# Changing a nanobody against RecX, variant by variant

The target is the regulatory protein RecX from Thiocystis.

Target sequence: MARKLAARGFVEEDIHAVLDHLVAEGFVDEARLAEHYVAERMGKGFGPLRIRGELREKGLEDDLIERSLEPLRDEWPACLADTCDRRFGAEPPVDRAEYGRRARFLEQRGFPTDSIRRVLRWPD

Starting nanobody, numbered sequentially rather than by an antibody scheme: EVQLQASGGGLVQAGGSLRLSCAASRSLRSFWSAGWYRQAPGKQRELVASIVLGRFLDYPDSVKGRFAISRDNAENTVYLQMNSLKPEDTAVYYCNTEGFAGGEFWGQGTQVTVSS

The two are predicted to dock like this:
Amino acid sequence: MARKLAARGFVEEDIHAVLDHLVAEGFVDEARLAEHYVAERMGKGFGPLRIRGELREKGLEDDLIERSLEPLRDEWPACLADTCDRRFGAEPPVDRAEYGRRARFLEQRGFPTDSIRRVLRWPD
Amino acid sequence: EVQLQASGGGLVQAGGSLRLSCAASRSLRSFWSAGWYRQAPGKQRELVASIVLGRFLDYPDSVKGRFAISRDNAENTVYLQMNSLKPEDTAVYYCNTEGFAGGEFWGQGTQVTVSS
């Protein structure tokens, strides 16, 4: 190995870079897993807070999890709206008790409180 | 209500190419997935191509390497590029979209006929 790399102009430090690349290939597999997991959970109407927690429980590192969620930040509002409309219909809540039931459901689905408040638009 | 309008079908000789378009009345970013299906006479409708979140592509083996799905958010349109067409690709092609919590929307079909 060292003779072959030396013939190509590699030095011992370059061998360490090759080994780091092989370790990173394992990270690439985890990144693919996280991306597919997020996509499938979004298609079932789950929000980013729940998905983040589920990936942590599977043992993924936080920076990998956030990298899988970040590209989809513009899609979360539509995911929330669809999830809400599918469960409750398009009509706004008729009273405070119904608002509370809807908000609890959407929180359990893993949507942030501020996003839920904006979608439900309950006046004080 | 979502409206999807498919176009671009026609008659083409074997080995030829066609590009199908599916224009949506609502932003494509508001859907979890988009796809193309086809149905030949007397056959069941089958998936031809899908794209989930604009990122994850899927094709059955029968069209893999010949067909390509793409999504253009600025034009609000889903495309199906079909190359190296074969007579067995003759069918009515339908586009569809799916919402994040379920719900499917279907366009009207466009006829593709591939002559030998």

All structures and binding outcomes here are computed predictions, not laboratory measurements.

The first variant makes two changes in the nanobody's CDR2 loop, R55G and F56Y. Arg55 forms a salt bridge with RecX Glu35 and rests on RecX Pro71, while Phe56 lies against the target's Glu35, His36 and Ala39. Predicted binding is greatly diminished by the pair, so the starting design remains the template, the best design so far on which each variant is built. No reliable bound structure emerges. Losing the salt bridge could be responsible, as could adding a hydroxyl to a packed ring.

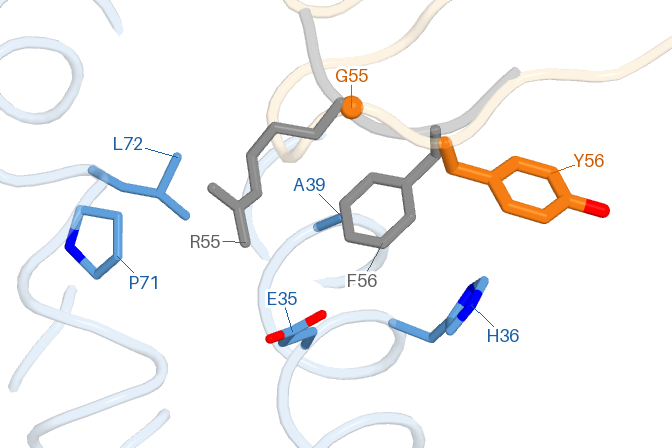
R55G and F56Y overlaid on the template's pose, with old side chains gray, new ones orange, and RecX Glu35, His36, Ala39 and Pro71 blue. These views use one predicted model apiece and draw its polar contacts as dashes; the text counts only contacts that most of the models share.

In CDR3, Gly99 only grazes RecX Asp82, and Gly103 does the same with RecX Arg86. When you put G99E and G103I into the binder, predicted affinity falls sharply, and neither change is kept. The nanobody has no clear placement on the target. A glutamate near Asp82 may be repelled, and replacing glycines may also deny the loop a backbone shape it needs.

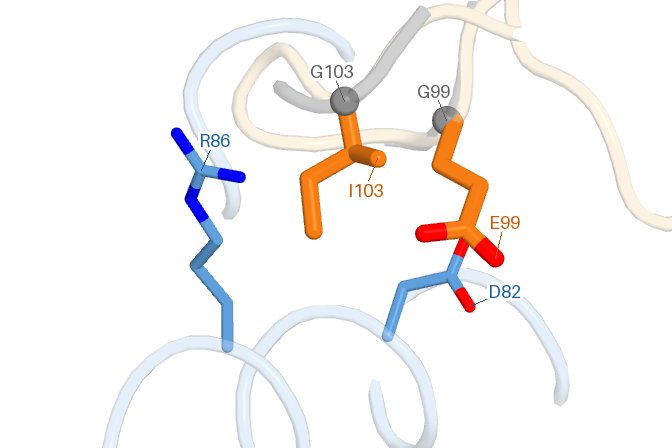
G99E and G103I overlaid on the template's pose, beside RecX Asp82 and Arg86.

Ser30 in CDR1 brushes the target's Ala78 and Asp82, while Leu57 in CDR2 has no lasting contact with RecX. If S30T and L57T are introduced, the predicted verdict is improvement, and this variant becomes the template. Thr30 now sits against RecX Ala78, Thr57 still has no regular partner, and the binder's Asp58 gains contact with RecX Arg8. Threonine's extra methyl group plausibly suits the small nonpolar alanine, though an indirect effect of Thr57 on its neighbor could matter as well.

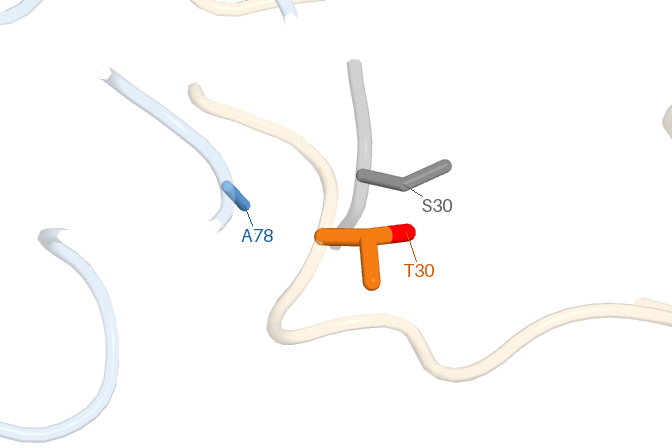
S30T beside RecX Ala78.

Here Y59F and G102A are examined. The backbone of Tyr59 in CDR2 hydrogen-bonds to RecX Arg8, and Gly102 in CDR3 lightly touches RecX Arg3 and Arg86. Modelled binding is diminished, and the template stays. Ala102 meets the target's Asp82, but Phe59 has no stable contact, and the binder's Arg29 loses its packing and salt bridge with RecX Asp74. Since Arg29 is in another loop, the nanobody may have shifted, giving up more than it gains.

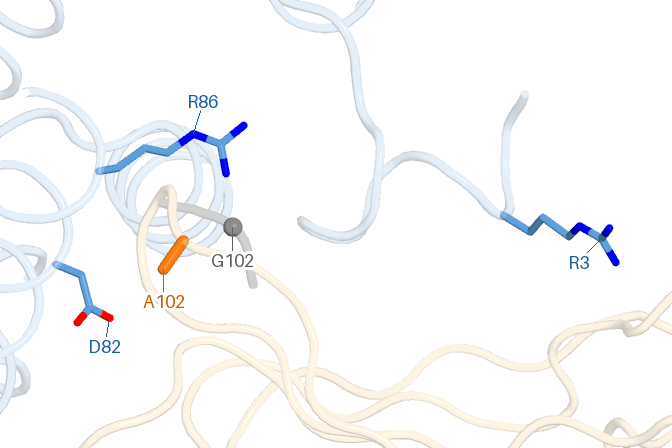
G102A with RecX Arg3, Asp82 and Arg86.

Leu53 in CDR2 nestles among the target's Ala39, Met42 and Leu72. When you put L53F into the binder, computed affinity drops steeply, so leucine stays. The complex is too uncertain to read contacts from. Both side chains are hydrophobic, which points to shape: a larger, flat ring probably cannot settle where the branched leucine does.

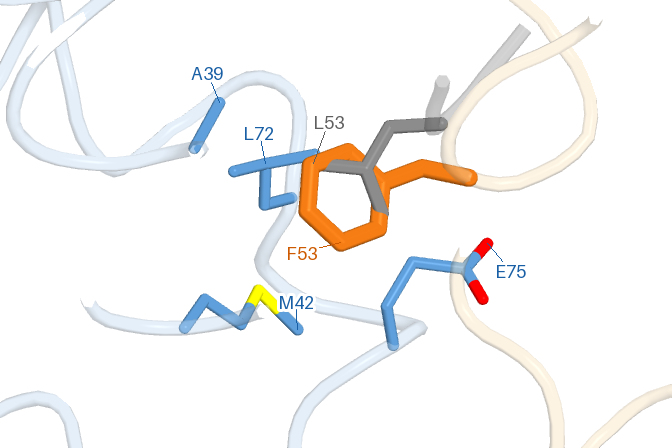
L53F among RecX Ala39, Met42, Leu72 and Glu75.

Phe100 in CDR3 presses against RecX Met42, Glu75, Ala78, Cys79 and Asp82, and its backbone hydrogen-bonds to that aspartate. If F100N is introduced, the prediction is severe impairment, and the change is dropped. No dependable binding arrangement is found. Asparagine is small and polar, and likely a poor substitute for a ring that spans nonpolar surface between target helices.

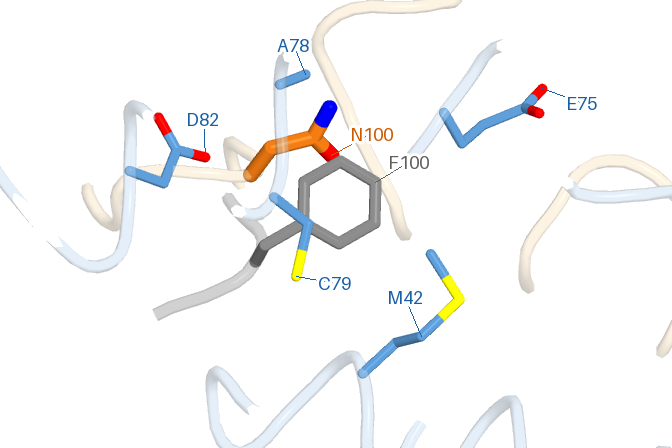
F100N overlaid on the template's pose, with RecX Met42, Glu75, Ala78, Cys79 and Asp82.

This variant combines W32R and L53Y. Trp32 in CDR1 touches RecX Met1 and Gly43 and hydrogen-bonds to the backbone of RecX Ala39, while the binder's Leu53 covers the target's Ala39, Met42 and Leu72. Predicted binding is much weakened, and the template is unchanged. The nanobody's position is left in doubt. Arginine brings a charge in place of a broad ring, and tyrosine may crowd position 53 as phenylalanine seems to, so either could be at fault.

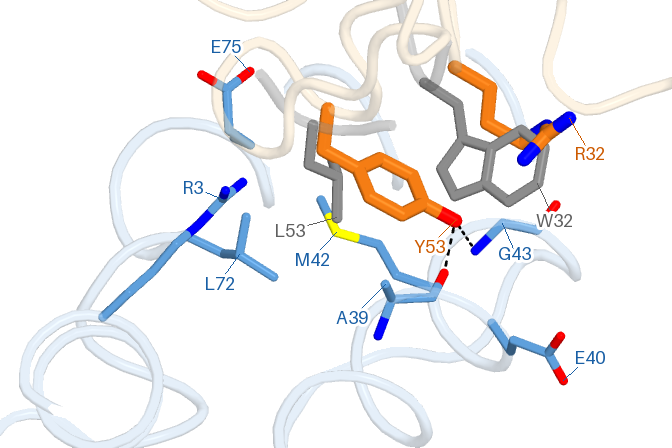
W32R and L53Y with RecX Ala39, Met42, Gly43 and Leu72.

Val52 in CDR2 leans on RecX Met1, which the binder's Trp32 also touches alongside its contacts with RecX Ala39 and Gly43. When you put W32Y and V52Q into the binder, expected affinity falls a long way, and both are discarded. Tyr32 keeps the hydrogen bond to the target's backbone and lies against RecX Ala39, Met42 and Gly43. However, Gln52 finds no lasting partner, and the binder's Ser50 loses contact with RecX Lys4. A looser hold on the target's N-terminus may explain the result, although tyrosine cannot be cleared just because its contacts look similar.

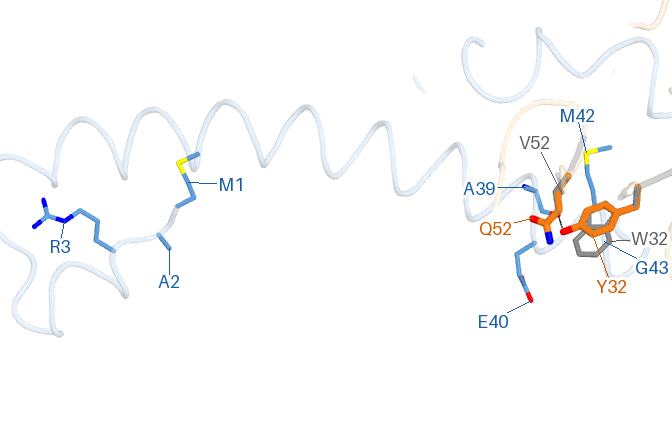
W32Y and V52Q with RecX Met1, Ala39, Met42 and Gly43.

In CDR1, Ser33 hydrogen-bonds to RecX Lys4, which the neighboring Ala34 only just reaches. If S33H and A34P are introduced, the computed verdict is a large loss of binding, so the template stands. There is no trustworthy complex to inspect. Histidine may be too bulky to reproduce serine's hydrogen bond, and proline, with its restricted backbone and missing amide hydrogen, may distort the end of the loop.

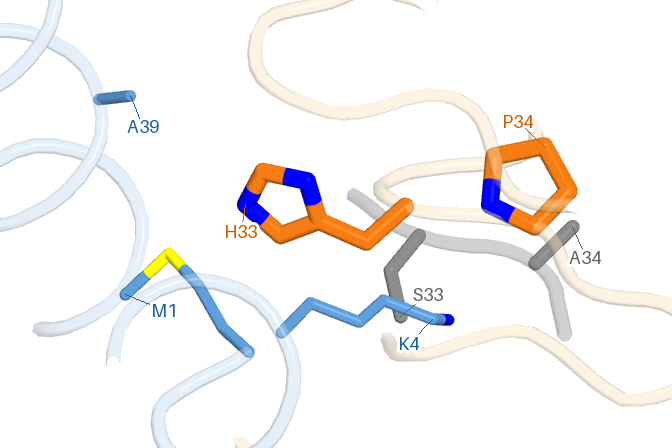
S33H and A34P near RecX Met1, Lys4 and Ala39.

Here F100V is examined, replacing the binder's ring that lies between RecX Met42 and the helix carrying Ala78 and Cys79. Modelled binding is greatly reduced, and phenylalanine is retained. The variant has no well-defined place on the target. Valine is nonpolar, unlike asparagine, but is probably too short to reach across this patch.

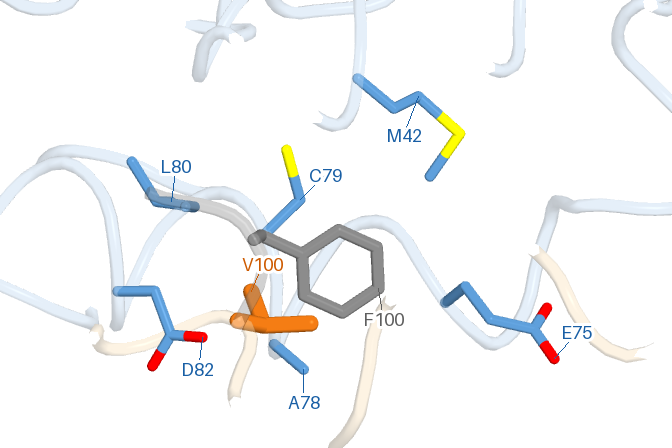
F100V overlaid on the template's pose, with RecX Met42, Ala78, Cys79 and Asp82.

The change F100L swaps the same ring, with its contacts to RecX Met42, Ala78 and Cys79, for a side chain longer than valine. When you put it into the binder, predicted affinity falls heavily, and it is not carried forward. The bound structure is again uncertain. Leucine is often a mild replacement for phenylalanine, so this suggests that the site needs the ring's size or flat face as well as its hydrophobicity.

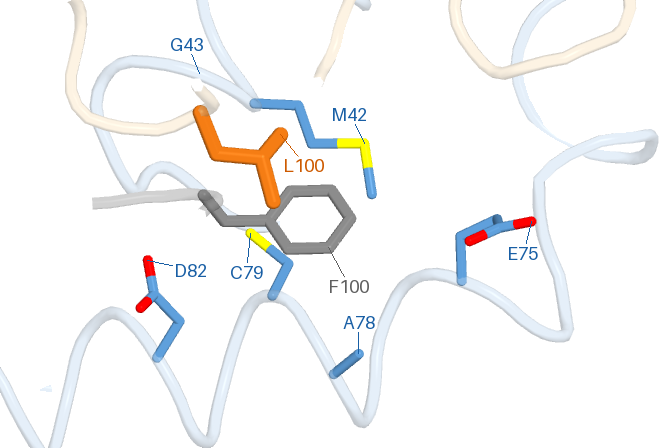
F100L with RecX Met42, Gly43, Ala78, Cys79 and Asp82.

Asp58 in CDR2 lies against RecX Arg8 and forms a salt bridge with it, while the binder's Phe100 occupies the patch around RecX Met42 and Cys79. If D58Q and F100K are introduced, binding is expected to be badly impaired, and the template is kept. No convincing complex results. Glutamine removes the salt bridge's negative charge, and lysine puts a positive one on largely nonpolar surface, albeit with acids nearby. Given the other replacements of Phe100, the lysine alone might be enough.

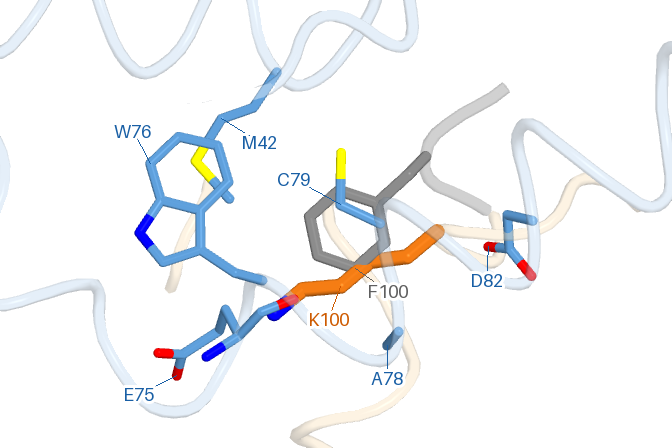
F100K overlaid on the template's pose, with RecX Met42, Glu75, Cys79 and Asp82.

This variant carries G99R in CDR3. In the template, Gly99 makes a backbone hydrogen bond to RecX Arg3. Predicted binding is enhanced, and the variant becomes the template, with both earlier threonines in place. Arg99 lies along the target's Asp82 and Asp85 and forms salt bridges with them. Some packing is lost, between the binder's Arg29 and RecX Asp74 and between its Phe100 and RecX Glu75. The long, positive side chain seems to more than repay this by reaching acids a helical turn apart. That reading also fits the poor result of the variant with glutamate here.

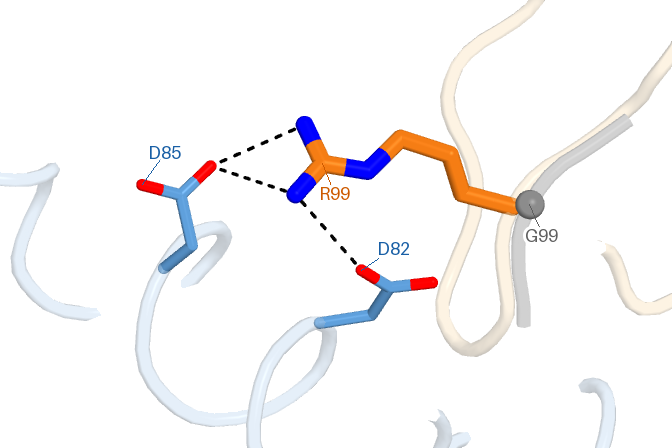
G99R beside RecX Asp82 and Asp85.

The binder's Phe100 now contacts RecX Met42, Ala78, Cys79 and Asp82, and keeps its backbone hydrogen bond to Asp82. When you put F100P into the binder, modelled affinity plunges, so the change is rejected. The nanobody cannot be placed with any certainty. Proline removes both the aromatic ring and the backbone amide hydrogen, so it probably harms packing and hydrogen bonding together.

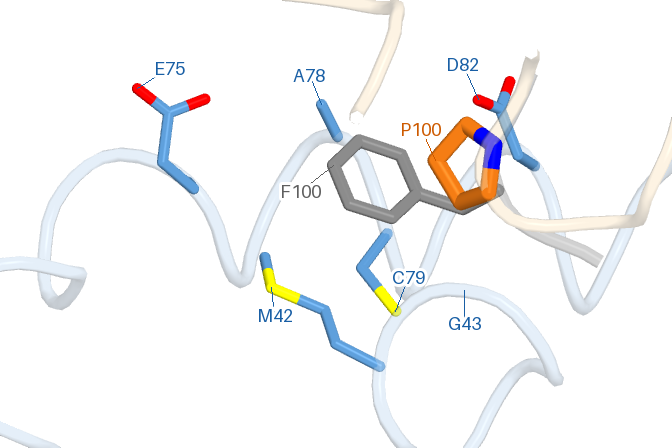
F100P with RecX Met42, Ala78, Cys79 and Asp82.

The binder's Leu53 still sits against RecX Ala39, Met42 and Leu72. If L53W is introduced, the predicted verdict is major impairment, and leucine remains. The prediction settles on no reliable arrangement. Tryptophan is bulkier than either phenylalanine or tyrosine, and its result supports the idea that this spot has little room to spare.

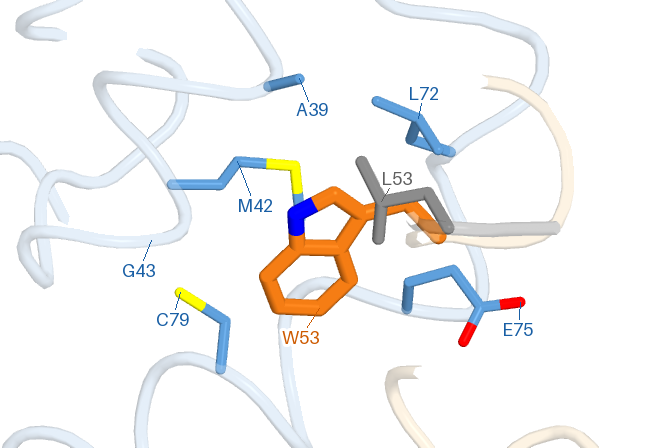
L53W among RecX Ala39, Met42, Gly43 and Leu72.

Here E98K and R99G are examined, both in CDR3. Glu98 forms a salt bridge with RecX Arg3, and Arg99 pairs with RecX Asp82 and Asp85. Computed binding is sharply diminished, and the template holds. No credible bound structure remains. R99G merely restores the previous template, which does dock in the predictions, so E98K appears to do harm of its own, probably by setting a positive charge against Arg3.

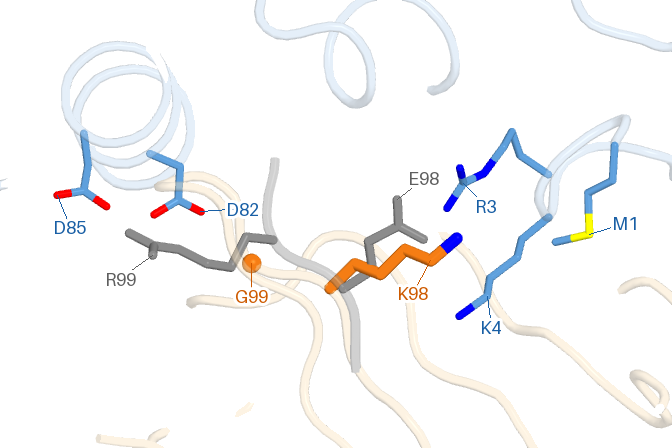
E98K and R99G overlaid on the template's pose, with RecX Arg3, Lys4, Asp82 and Asp85.

Glu104 in CDR3 also forms a salt bridge with RecX Arg3, while the same loop's Phe100 covers the target's Met42, Ala78 and Cys79. When you put F100I and E104Q into the binder, predicted affinity falls far, and neither is adopted. The new contacts cannot be read with confidence. Isoleucine likely shares the shortcomings of valine and leucine, and neutral glutamine cannot keep the salt bridge, but their separate costs are unknown.

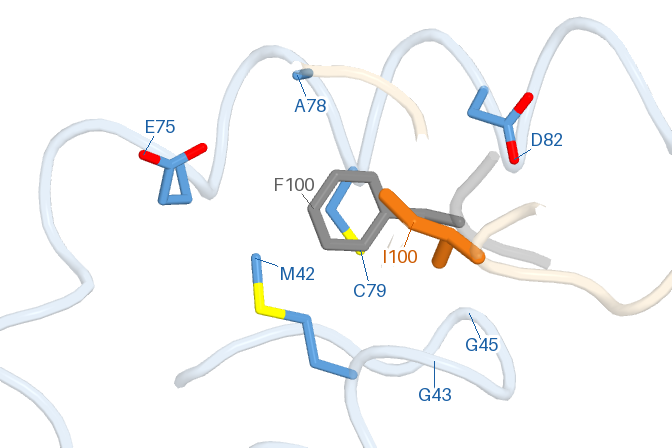
F100I with RecX Met42, Gly43, Ala78, Cys79 and Asp82.

The best design overall carries S30T, L57T and G99R. It is predicted to bind far better than the starting nanobody, and its interface is modelled with confidence.

Final sequence: EVQLQASGGGLVQAGGSLRLSCAASRSLRTFWSAGWYRQAPGKQRELVASIVLGRFTDYPDSVKGRFAISRDNAENTVYLQMNSLKPEDTAVYYCNTERFAGGEFWGQGTQVTVSS

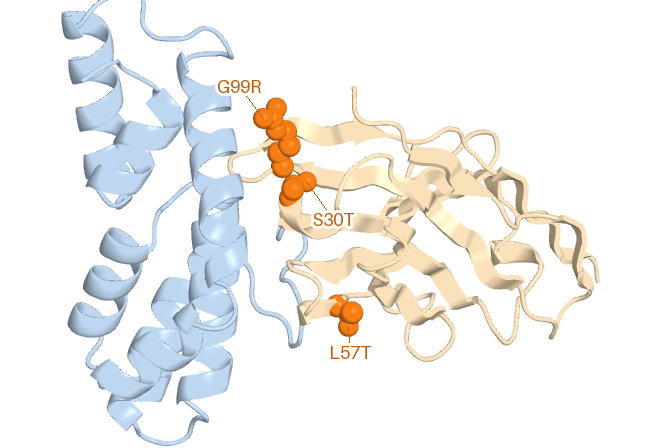
The whole final complex, with RecX pale blue, the nanobody pale orange, and the side chains from S30T, L57T and G99R as orange spheres.

For this target, the predictions favor a closely fitted hydrophobic center around RecX Met42. The binder's position 100 calls for phenylalanine, since every variant replacing it fares far worse, and position 53 suits leucine rather than an aromatic ring. The binder's Trp32, which hydrogen-bonds to the backbone of RecX Ala39, and its Phe56 extend the packing along that helix, although both were changed only alongside other residues.

Around this center, the predictions favor complementary charges. Arginine at binder position 99, facing RecX Asp82 and Asp85, is the one gain traceable to a single change, and the binder's Arg29 pairs with RecX Glu75. The target's basic N-terminus takes acidic and polar partners: the binder's Glu98 and Glu104 for Arg3, and its Ser33 and Asn96 for Lys4. Threonines at binder positions 30 and 57 are favored as a pair. The things to avoid, by these predictions, are giving up the ring at 100, adding bulk at 53, and probably placing like charges face to face with the target at 98 or 99.